The target was transcription factor MBF1 from Pleistophoridae.

Target sequence: MSDQDTKPLIIKKYVKKSVKQEEEVSRLVKLDVKGTKIMVHARENMKMTQKDLAGKINKPVSVVRDIEKGEEVERSVVEMVEKTLGVKVLGGK

Starting nanobody, numbered sequentially along the chain: QVQLVESGGGLVQVGGSLRLSCVVSGSIRSFNQIGWYRQAPGKRREMVADIHVIDDTDYAGSVKGRFTISRDNAKKTSYLQMNNVKPEDTGVYYCRLGYYDPYWGQGTQVTVSS

A model of the two together, with the target as the first chain:
């Protein structure tokens, strides 16, 4: 019913990038305690090591390790993690 | 292939209870986030409840305290317990697997009558 053409809708979103996005180039985020738990358990539920996940997002393993410790990281890297794991890890409620 | 099948819908009286089930089958890589959405005639599909891999739950304000989401990881099944149902709970209930590029079920009708 509503699951067709979701990819074209997503493509339209990305095409509408704006100049404001450039002003937020260096946005750093941290996962809270809940977010790190979700990330670790989601990764383990998929039977992935930190190195496996790092490979999937094309980053050094230290980046994944640091995110799971709750250290600051670029928002874009967390979004790659969320896409790979199929789960939201950044807080929002 | 991945398939989501909802069941348990039907007719229920105001103030009554109903339990919906969603069974996920096929070759899935993760069962990390599963949720329930609903759509009433003439309205947009809205989130009802969601549950993450660590059993963290989230609810729409309109159902909080009345509905409970749960899951059984071994059976790849999510449940939605609907208590104290109201006329506005009428609609087609869909389960959703994942966060990006989600899988959807076909839906099950819930009709609340007085």

All structures and outcomes described here are computed predictions, and none was measured in the laboratory.

## Candidate 1: Gly98→Ser

Gly98, in the binder's CDR3 loop, only grazed the target's Gly86. With Gly98→Ser installed, the nanobody was predicted to be an equivalent binder, so the starting design remained the reference. Serine made the same faint contact, and the binder's His52 picked up a contact with the target's Lys88. The small added side chain apparently found little to engage.

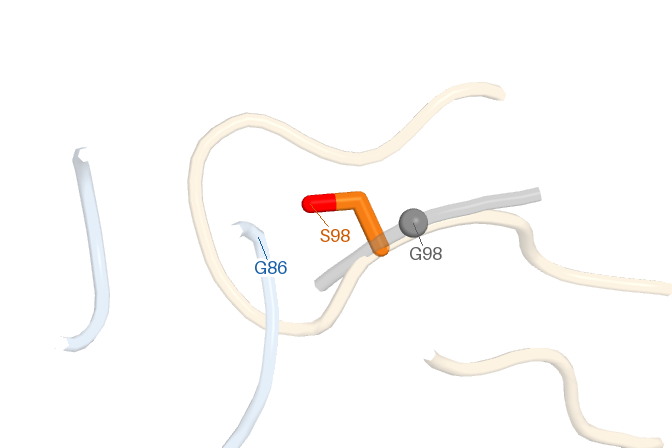
Gly98→Ser beside the target's Gly86, with the old side chain in gray, the new one in orange and target residues in blue. These views use one predicted model apiece and draw its polar contacts as dashes; the discussion ignores those that don't recur across predictions.

## Candidate 2: Ser30→Leu

Ser30, in CDR1, rested against the target's Met46. The computed outcome of Ser30→Leu was a more stable complex, and this candidate became the reference. Leucine kept the Met46 contact and reached the target's Leu85, while the backbone of the binder's Phe31 gained a hydrogen bond to the target's Asn45. A side chain larger than serine probably covered this nonpolar patch better and may have helped seat the loop.

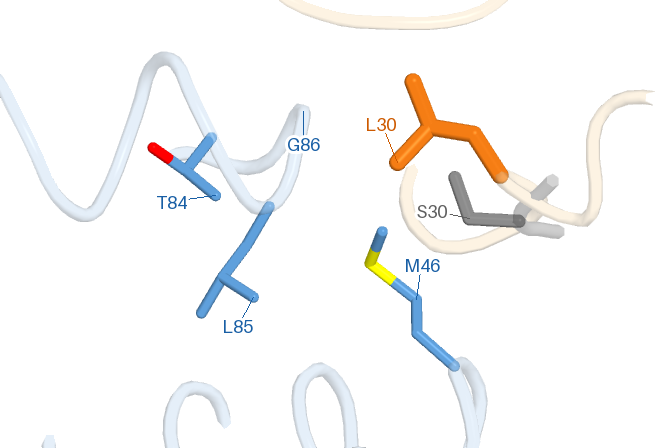
Ser30→Leu with the target's Met46, Thr84, Leu85 and Gly86.

## Candidate 3: Tyr100→Asp

Tyr100, in CDR3, hydrogen-bonded to the target's Glu82 and lay against Glu82 and Lys83. Predicted binding with Tyr100→Asp worsened sharply, and the change was discarded. No reliable bound arrangement emerged, so new contacts could not be assigned. Aspartate probably both gave up the ring's packing and brought a negative charge near the acidic Glu79 and Glu82 of this target helix.

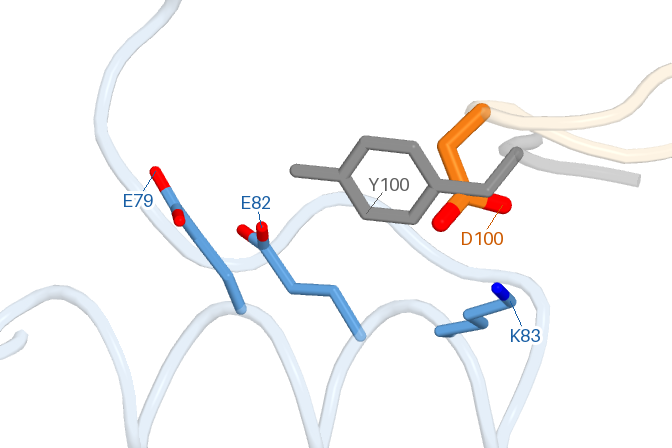
Tyr100→Asp with the target's Glu79, Glu82 and Lys83.

## Candidate 4: Tyr99→Gly

The neighboring CDR3 residue, Tyr99, lay across Val87 and Lys88 in a target loop. Had the binder taken on Tyr99→Gly, the expected result would have been a loss of binding strength, so tyrosine stayed. Glycine merely brushed the target's Gly86 and Val87. Removing the ring likely uncovered the valine and the hydrocarbon stem of the lysine, and may also have loosened CDR3.

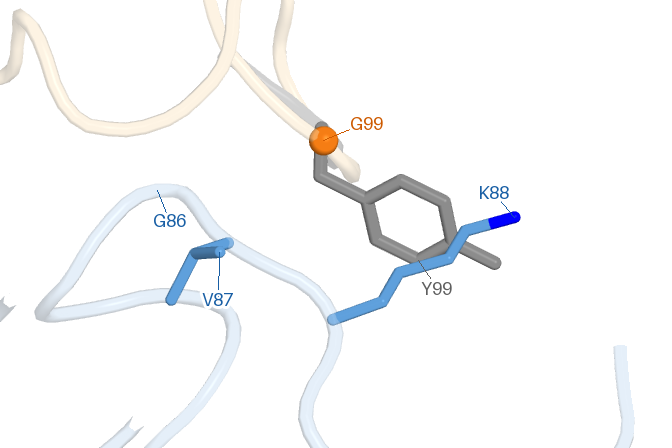
Tyr99→Gly with the target's Gly86, Val87 and Lys88.

## Candidate 5: Gly98→Val

The binder's Gly98 still had only its faint contact with the target's Gly86. Carrying Gly98→Val, the binder was predicted to attach about as firmly as the reference, which was kept.

Valine nestled against the target's Gly86, Val87 and Lys88, and the binder's Tyr99 took over the hydrogen bond to Glu82 from Tyr100. Elsewhere, the binder's Val53 lost contact with the target's Ile38, and its framework residue Asn73 lost a hydrogen bond to Asn45. The gains and losses may have canceled out.

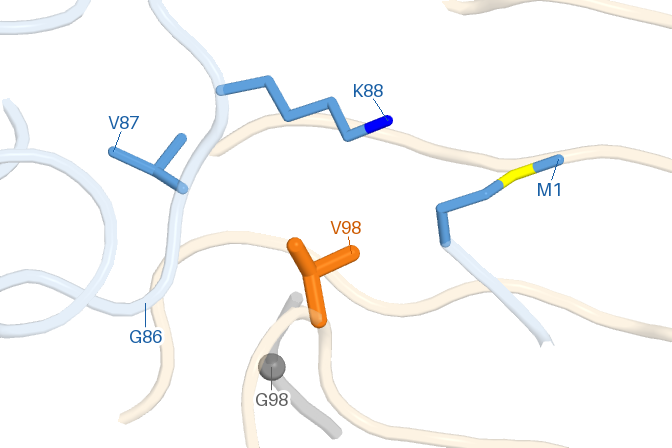
Gly98→Val with the target's Gly86, Val87 and Lys88.

## Candidate 6: Tyr100→Arg

The binder's Tyr100 met the target's Glu82 and Lys83 with a neutral ring and hydrogen-bonded to Glu82. With Tyr100→Arg installed, the nanobody was predicted to be a far superior binder, and it became the reference.

Arginine formed salt bridges with the target's Glu79 and Glu82 while lying along both and Lys83. The binder's Tyr99 also gained contact with Glu82, and its Asp101 with Lys83. The glutamates sat about a helical turn apart, within reach of one long, positively charged side chain. Charge matching would explain both this result and the opposite one with aspartate.

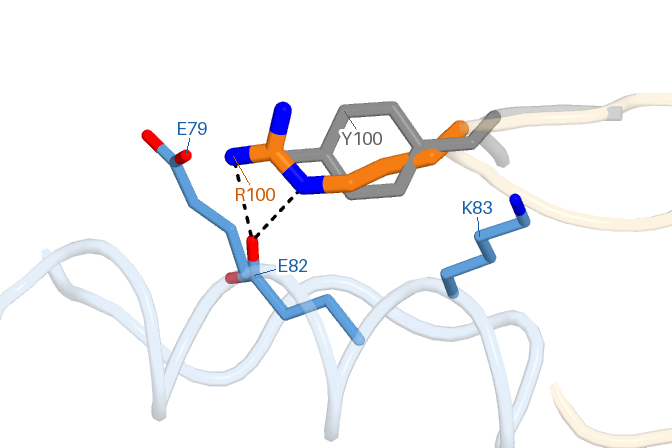
Tyr100→Arg with the target's Glu79, Glu82 and Lys83.

## Candidate 7: Leu30→Lys

Leu30 of CDR1 covered the target's Met46 and Leu85. The modelled outcome of Leu30→Lys was a complex of essentially unchanged stability, and leucine was retained. Lysine stayed against Met46 and traded the Leu85 contact for a hydrogen bond to the backbone of the target's Lys83. Its hydrocarbon stem could plausibly stand in for leucine while its tip found a polar partner.

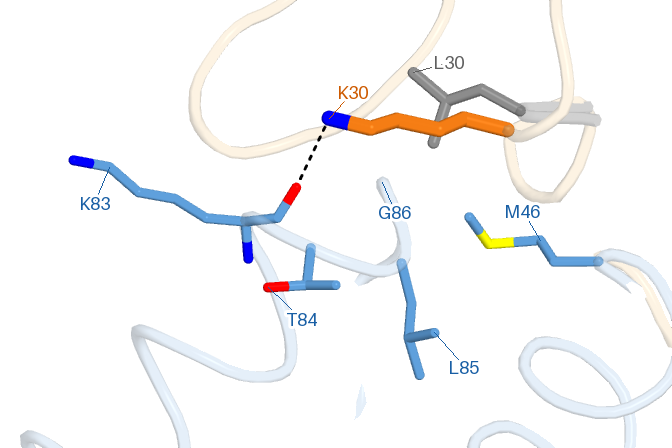
Leu30→Lys with the target's Met46, Lys83 and Leu85.

## Candidate 8: Arg29→Leu

Arg29, also in CDR1, made only glancing contact with the target's Met46 and Lys47. Predicted binding with Arg29→Leu worsened, so the change was dropped. Leucine just skimmed Met46, and the hydrogen bond between the binder's Asn73 and the target's Asn45 disappeared. Such light direct contacts did not explain the result well, though the change may have shifted how this edge of the binder sat.

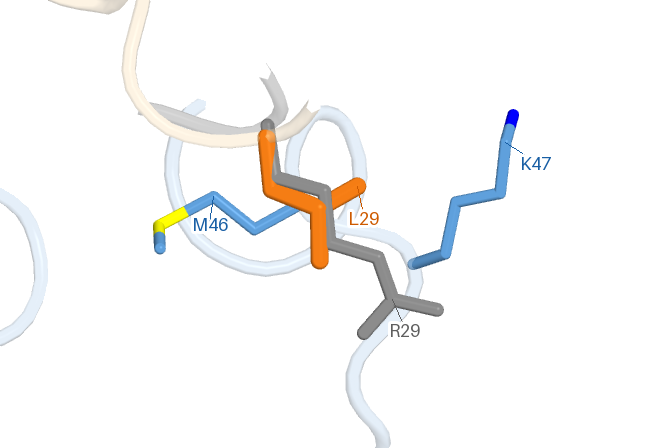
Arg29→Leu with the target's Met46 and Lys47.

## Candidate 9: His52→Asn

His52, in CDR2, leaned on the target's Ile38. Were the binder to take on His52→Asn, the computed result was an improvement in binding, and this candidate became the reference. Asparagine only lightly touched the target's Ile38 and Val87, so no new interaction accounted for the gain. The smaller side chain may have let neighboring residues settle more comfortably, but that remained a conjecture.

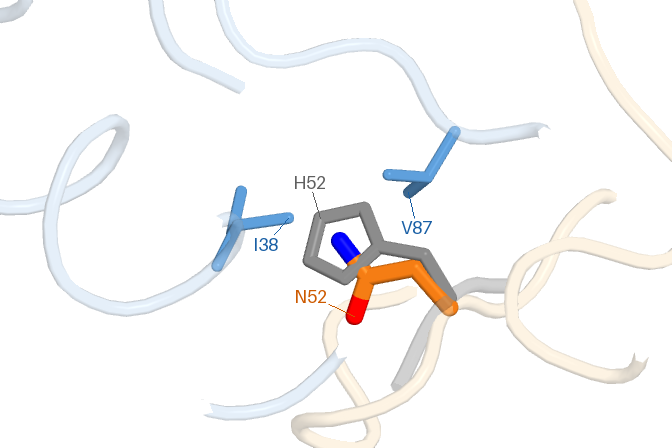
His52→Asn with the target's Ile38 and Val87.

## Candidate 10: Asn32→Val

Asn32, in CDR1, hydrogen-bonded to the target's Asn45 and to the backbones of Ala42 and Leu85, while fitting against Ala42 and Val87. Carrying Asn32→Val, the binder was predicted to attach much less firmly, and asparagine stayed.

Valine touched Ala42, Asn45 and Val87 but made none of those hydrogen bonds. The binder's Val53 gained contact with Ile38, yet both it and Asn73 let go of Asn45, and Leu30 lost Leu85. The asparagine amide probably tied separate stretches of the target to CDR1, which a nonpolar group of similar size could not do.

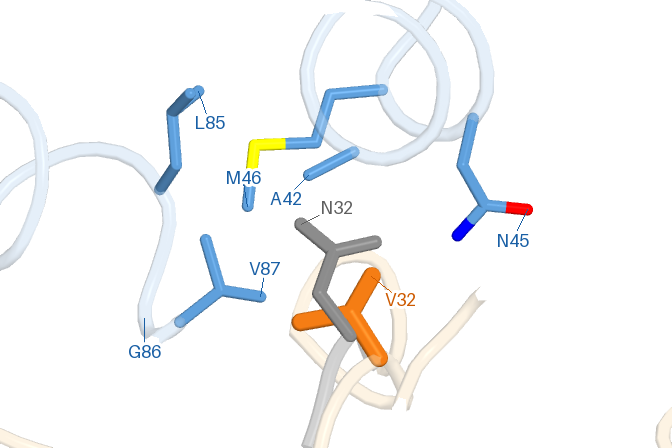
Asn32→Val with the target's Ala42, Asn45, Leu85 and Val87.

## Candidate 11: Val53→Arg

Val53, in CDR2, sat against a target helix at His41, Ala42 and Asn45. With Val53→Arg installed, the nanobody was predicted to be a far inferior binder, and the reference stood. The variant could not be placed on the target with confidence. The space over the small Ala42 was probably too shallow for so long a side chain.

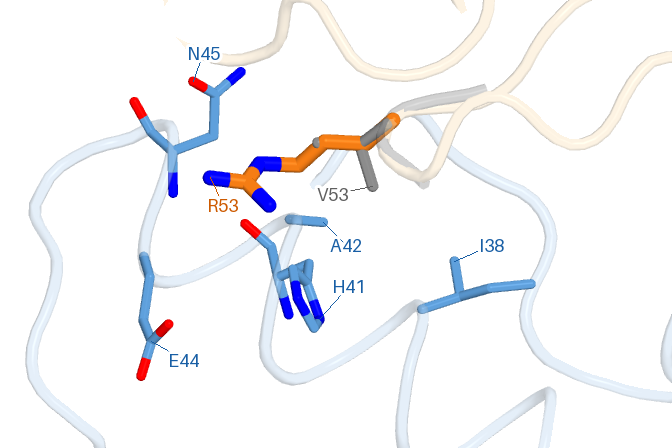
Val53→Arg laid onto the reference's pose, with the target's Ile38, His41, Ala42 and Asn45.

## Candidate 12: Gly98→His

In CDR3, Gly98 remained just within reach of the target's Gly86. The predicted outcome of Gly98→His was a destabilized complex, so glycine was kept.

Histidine pressed against Gly86, and the binder's Tyr99 gained a backbone-to-backbone hydrogen bond with that residue. In CDR1, however, Arg29 lost the hydrogen bond it made in the reference to the backbone of the target's Met46, and Leu30 came away from Met46 and Leu85. Serine and valine had been tolerated here, so the bulkier ring may have nudged the binder out of position.

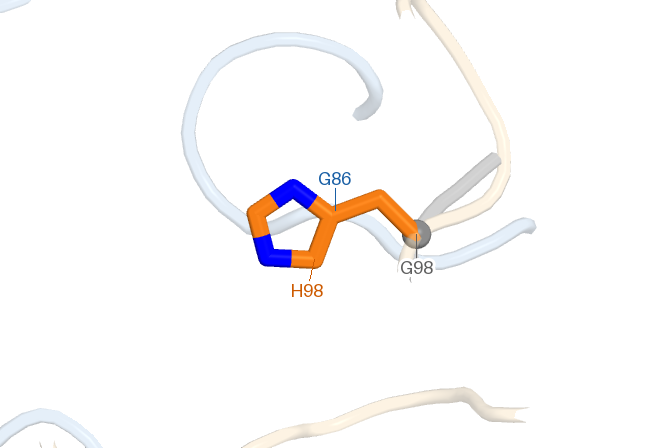
Gly98→His beside the target's Gly86.

## Candidate 13: Phe31→Arg

Phe31, in CDR1, engaged the target through a hydrogen bond from its own backbone to Asn45. Predicted binding with Phe31→Arg worsened greatly, and the change was set aside. Arginine scarcely reached Asn45, and the hydrogen bonds from the binder's Arg29 to Met46 and from its Asn73 to Asn45 were also lost. Since a side-chain swap disturbed a backbone contact, the phenyl ring probably helped hold CDR1 in shape.

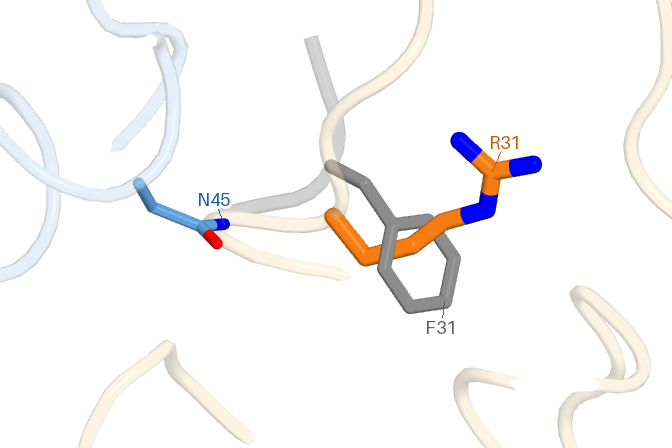
Phe31→Arg beside the target's Asn45.

## Candidate 14: Gln33→Phe

Gln33, in CDR1, lay on the target's Val87 and hydrogen-bonded to the backbone of Lys88. Had the binder taken on Gln33→Phe, weaker binding would have been expected, so glutamine remained. Phenylalanine kept the Val87 contact but could not supply the hydrogen bond. The binder's Tyr99 gained a backbone hydrogen bond with the target's Gly86 and lost contact with Glu82. The exposed backbone of this target loop seemed to need a polar partner more than extra nonpolar bulk.

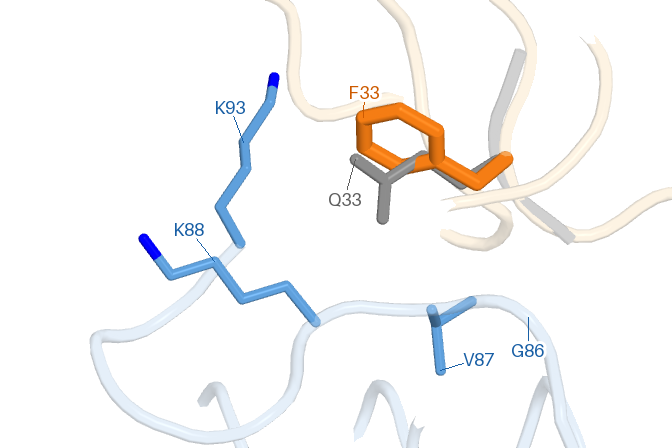
Gln33→Phe with the target's Gly86, Val87, Lys88 and Lys93.

## Candidate 15: Leu30→Asn

The binder's Leu30 spanned the target's Met46 and Leu85. Carrying Leu30→Asn, the binder was predicted to attach with about equal firmness, and the reference was unchanged. Asparagine touched only Met46, and the binder's Arg29 lost its hydrogen bond to that residue's backbone. This suggested that neither the Leu85 contact nor a strongly nonpolar side chain was essential at position 30.

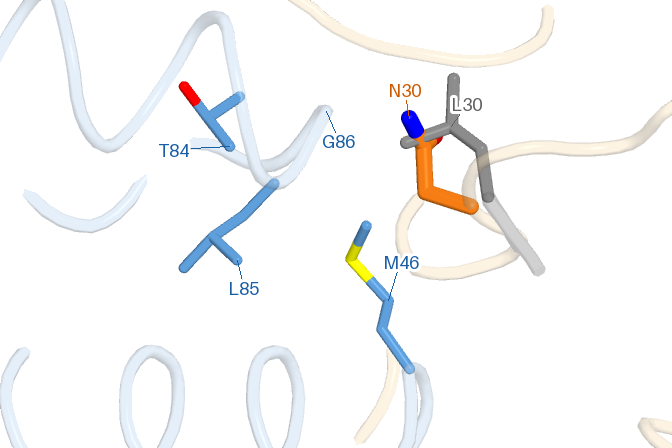
Leu30→Asn with the target's Met46, Thr84, Leu85 and Gly86.

## Candidate 16: Val53→Met

Val53 of CDR2 fitted against the target's His41, Ala42 and Asn45. With Val53→Met installed, the nanobody was predicted to be a much poorer binder, and valine was retained. As with arginine, no dependable bound structure was obtained. Methionine is uncharged and nonpolar, so the shared problem was more likely length or shape than charge.

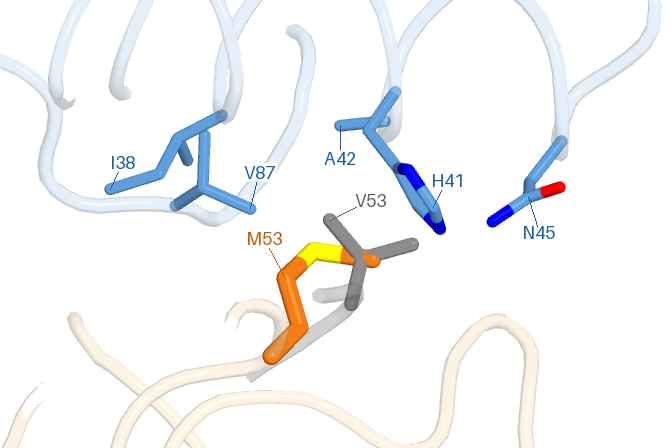
Val53→Met with the target's Ile38, His41, Ala42, Asn45 and Val87.

## Candidate 17: Phe31→Leu

The backbone of the binder's Phe31 was hydrogen-bonded to the target's Asn45. The computed outcome of Phe31→Leu was a less stable complex, and the change was not adopted.

Leucine made no lasting target contact. The binder's Leu30 moved from Met46 and Leu85 to Asn45, while Arg29 lost its bond to Met46 and came up against the target's like-charged Lys47. This rearrangement again suggested that the ring supported CDR1, a role that leucine filled only in part.

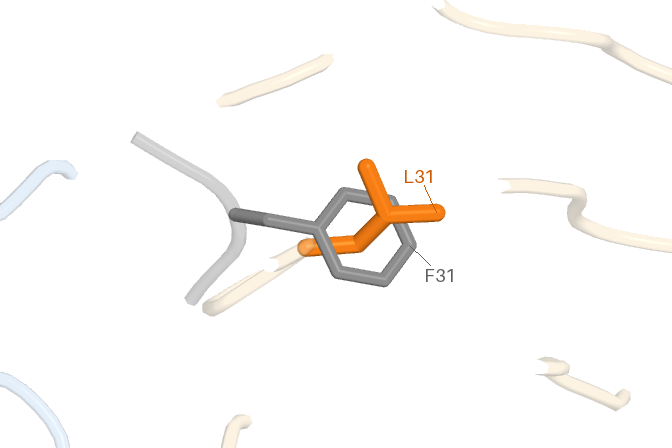
Phe31→Leu, with no target residue close enough to be drawn.

## Candidate 18: Ile34→Met

The binder's Ile34, at the end of CDR1, had no persistent contact with the target. Predicted binding with Ile34→Met worsened, so isoleucine stayed. Methionine made no steady contact either, leaving the result unexplained by the interface. This position usually points into a nanobody's core, where altered packing could have disturbed the adjacent Asn32 and Gln33.

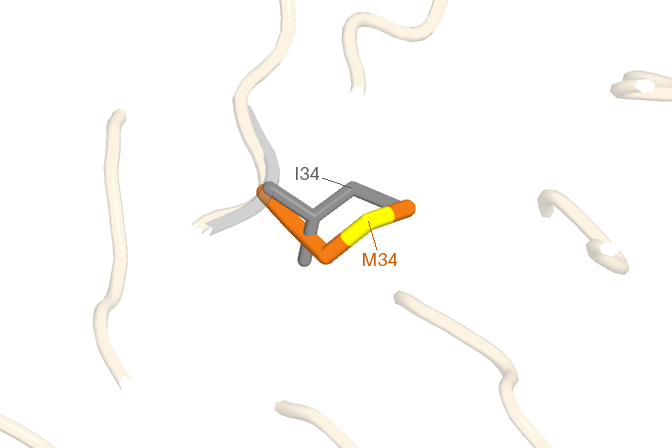
Ile34→Met, with no target residue near enough to be shown.

## Candidate 19: Leu30→Arg

Leu30 of CDR1 rested on the target's Met46 and Leu85. Were the binder to take on Leu30→Arg, the predicted result was no appreciable change in binding, and the reference was kept. Arginine preserved both contacts, reached the target's Gly86 and hydrogen-bonded to the backbone of Lys83. The added contacts brought no clear benefit, perhaps because fixing a flexible side chain and stripping water from it offset them.

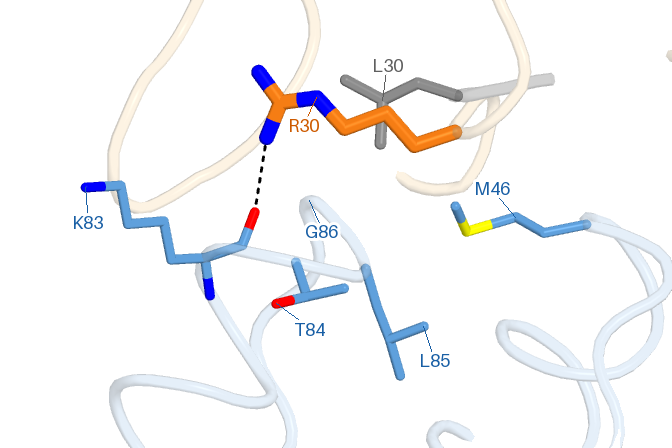
Leu30→Arg with the target's Met46, Lys83, Leu85 and Gly86.

## The resulting design

The best design was candidate 9, which combined Ser30→Leu, Tyr100→Arg and His52→Asn. It was predicted to bind far better than the starting nanobody, and its interface was modelled with confidence.

Final sequence: QVQLVESGGGLVQVGGSLRLSCVVSGSIRLFNQIGWYRQAPGKRREMVADINVIDDTDYAGSVKGRFTISRDNAKKTSYLQMNNVKPEDTGVYYCRLGYRDPYWGQGTQVTVSS

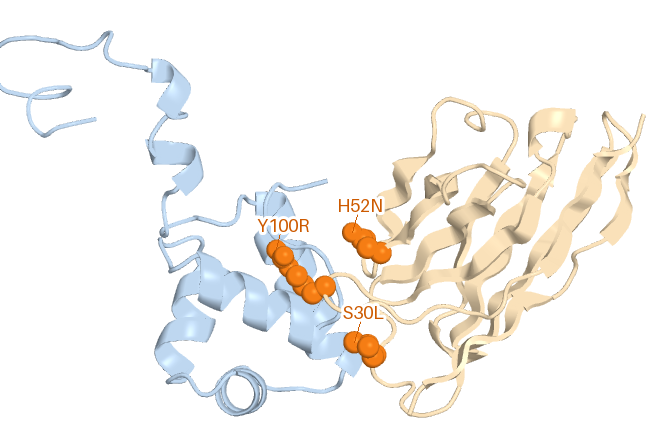
The whole final complex, with the target in pale blue, the binder in pale orange and the side chains that differ from the start as orange spheres.

## What the predictions favored

In CDR1, the predictions favored polar amides at binder positions 32 and 33. Asn32 bonded to the target's Asn45 and the backbones of Ala42 and Leu85, and Gln33 to the backbone of Lys88. In CDR3, they favored a long, positive side chain at position 100, facing the target's Glu79 and Glu82, with Tyr99 covering Val87 and Lys88.

In CDR2, the compact Val53 suited the target helix at His41, Ala42 and Asn45, and asparagine was preferred to histidine at position 52 for unclear reasons. The binder's Ile54 lay on Lys37, Ile38 and His41, its Asp56 formed a salt bridge with Lys34, its Asp58 touched Lys93, and its framework Asn73 bonded to Asn45. These last positions were never varied, so their importance remained untested.

Binder position 30, beside the target's Met46, was permissive: leucine improved on serine, and lysine, asparagine and arginine did about as well as leucine. Position 98 accepted glycine, serine or valine. Arg29, Phe31 and Ile34 were best left in place, probably in part because they supported the shape or seating of CDR1.

The predictions argued most strongly against a negative charge at binder position 100, a long side chain at 53, loss of the amide at 32 and arginine in place of the ring at 31. They also disfavored a bulky ring at 33 or 98 and removal of the ring at 99. Overall, they favored matching the target's charges, satisfying its exposed backbone and fitting closely against its helix over simply adding contacts.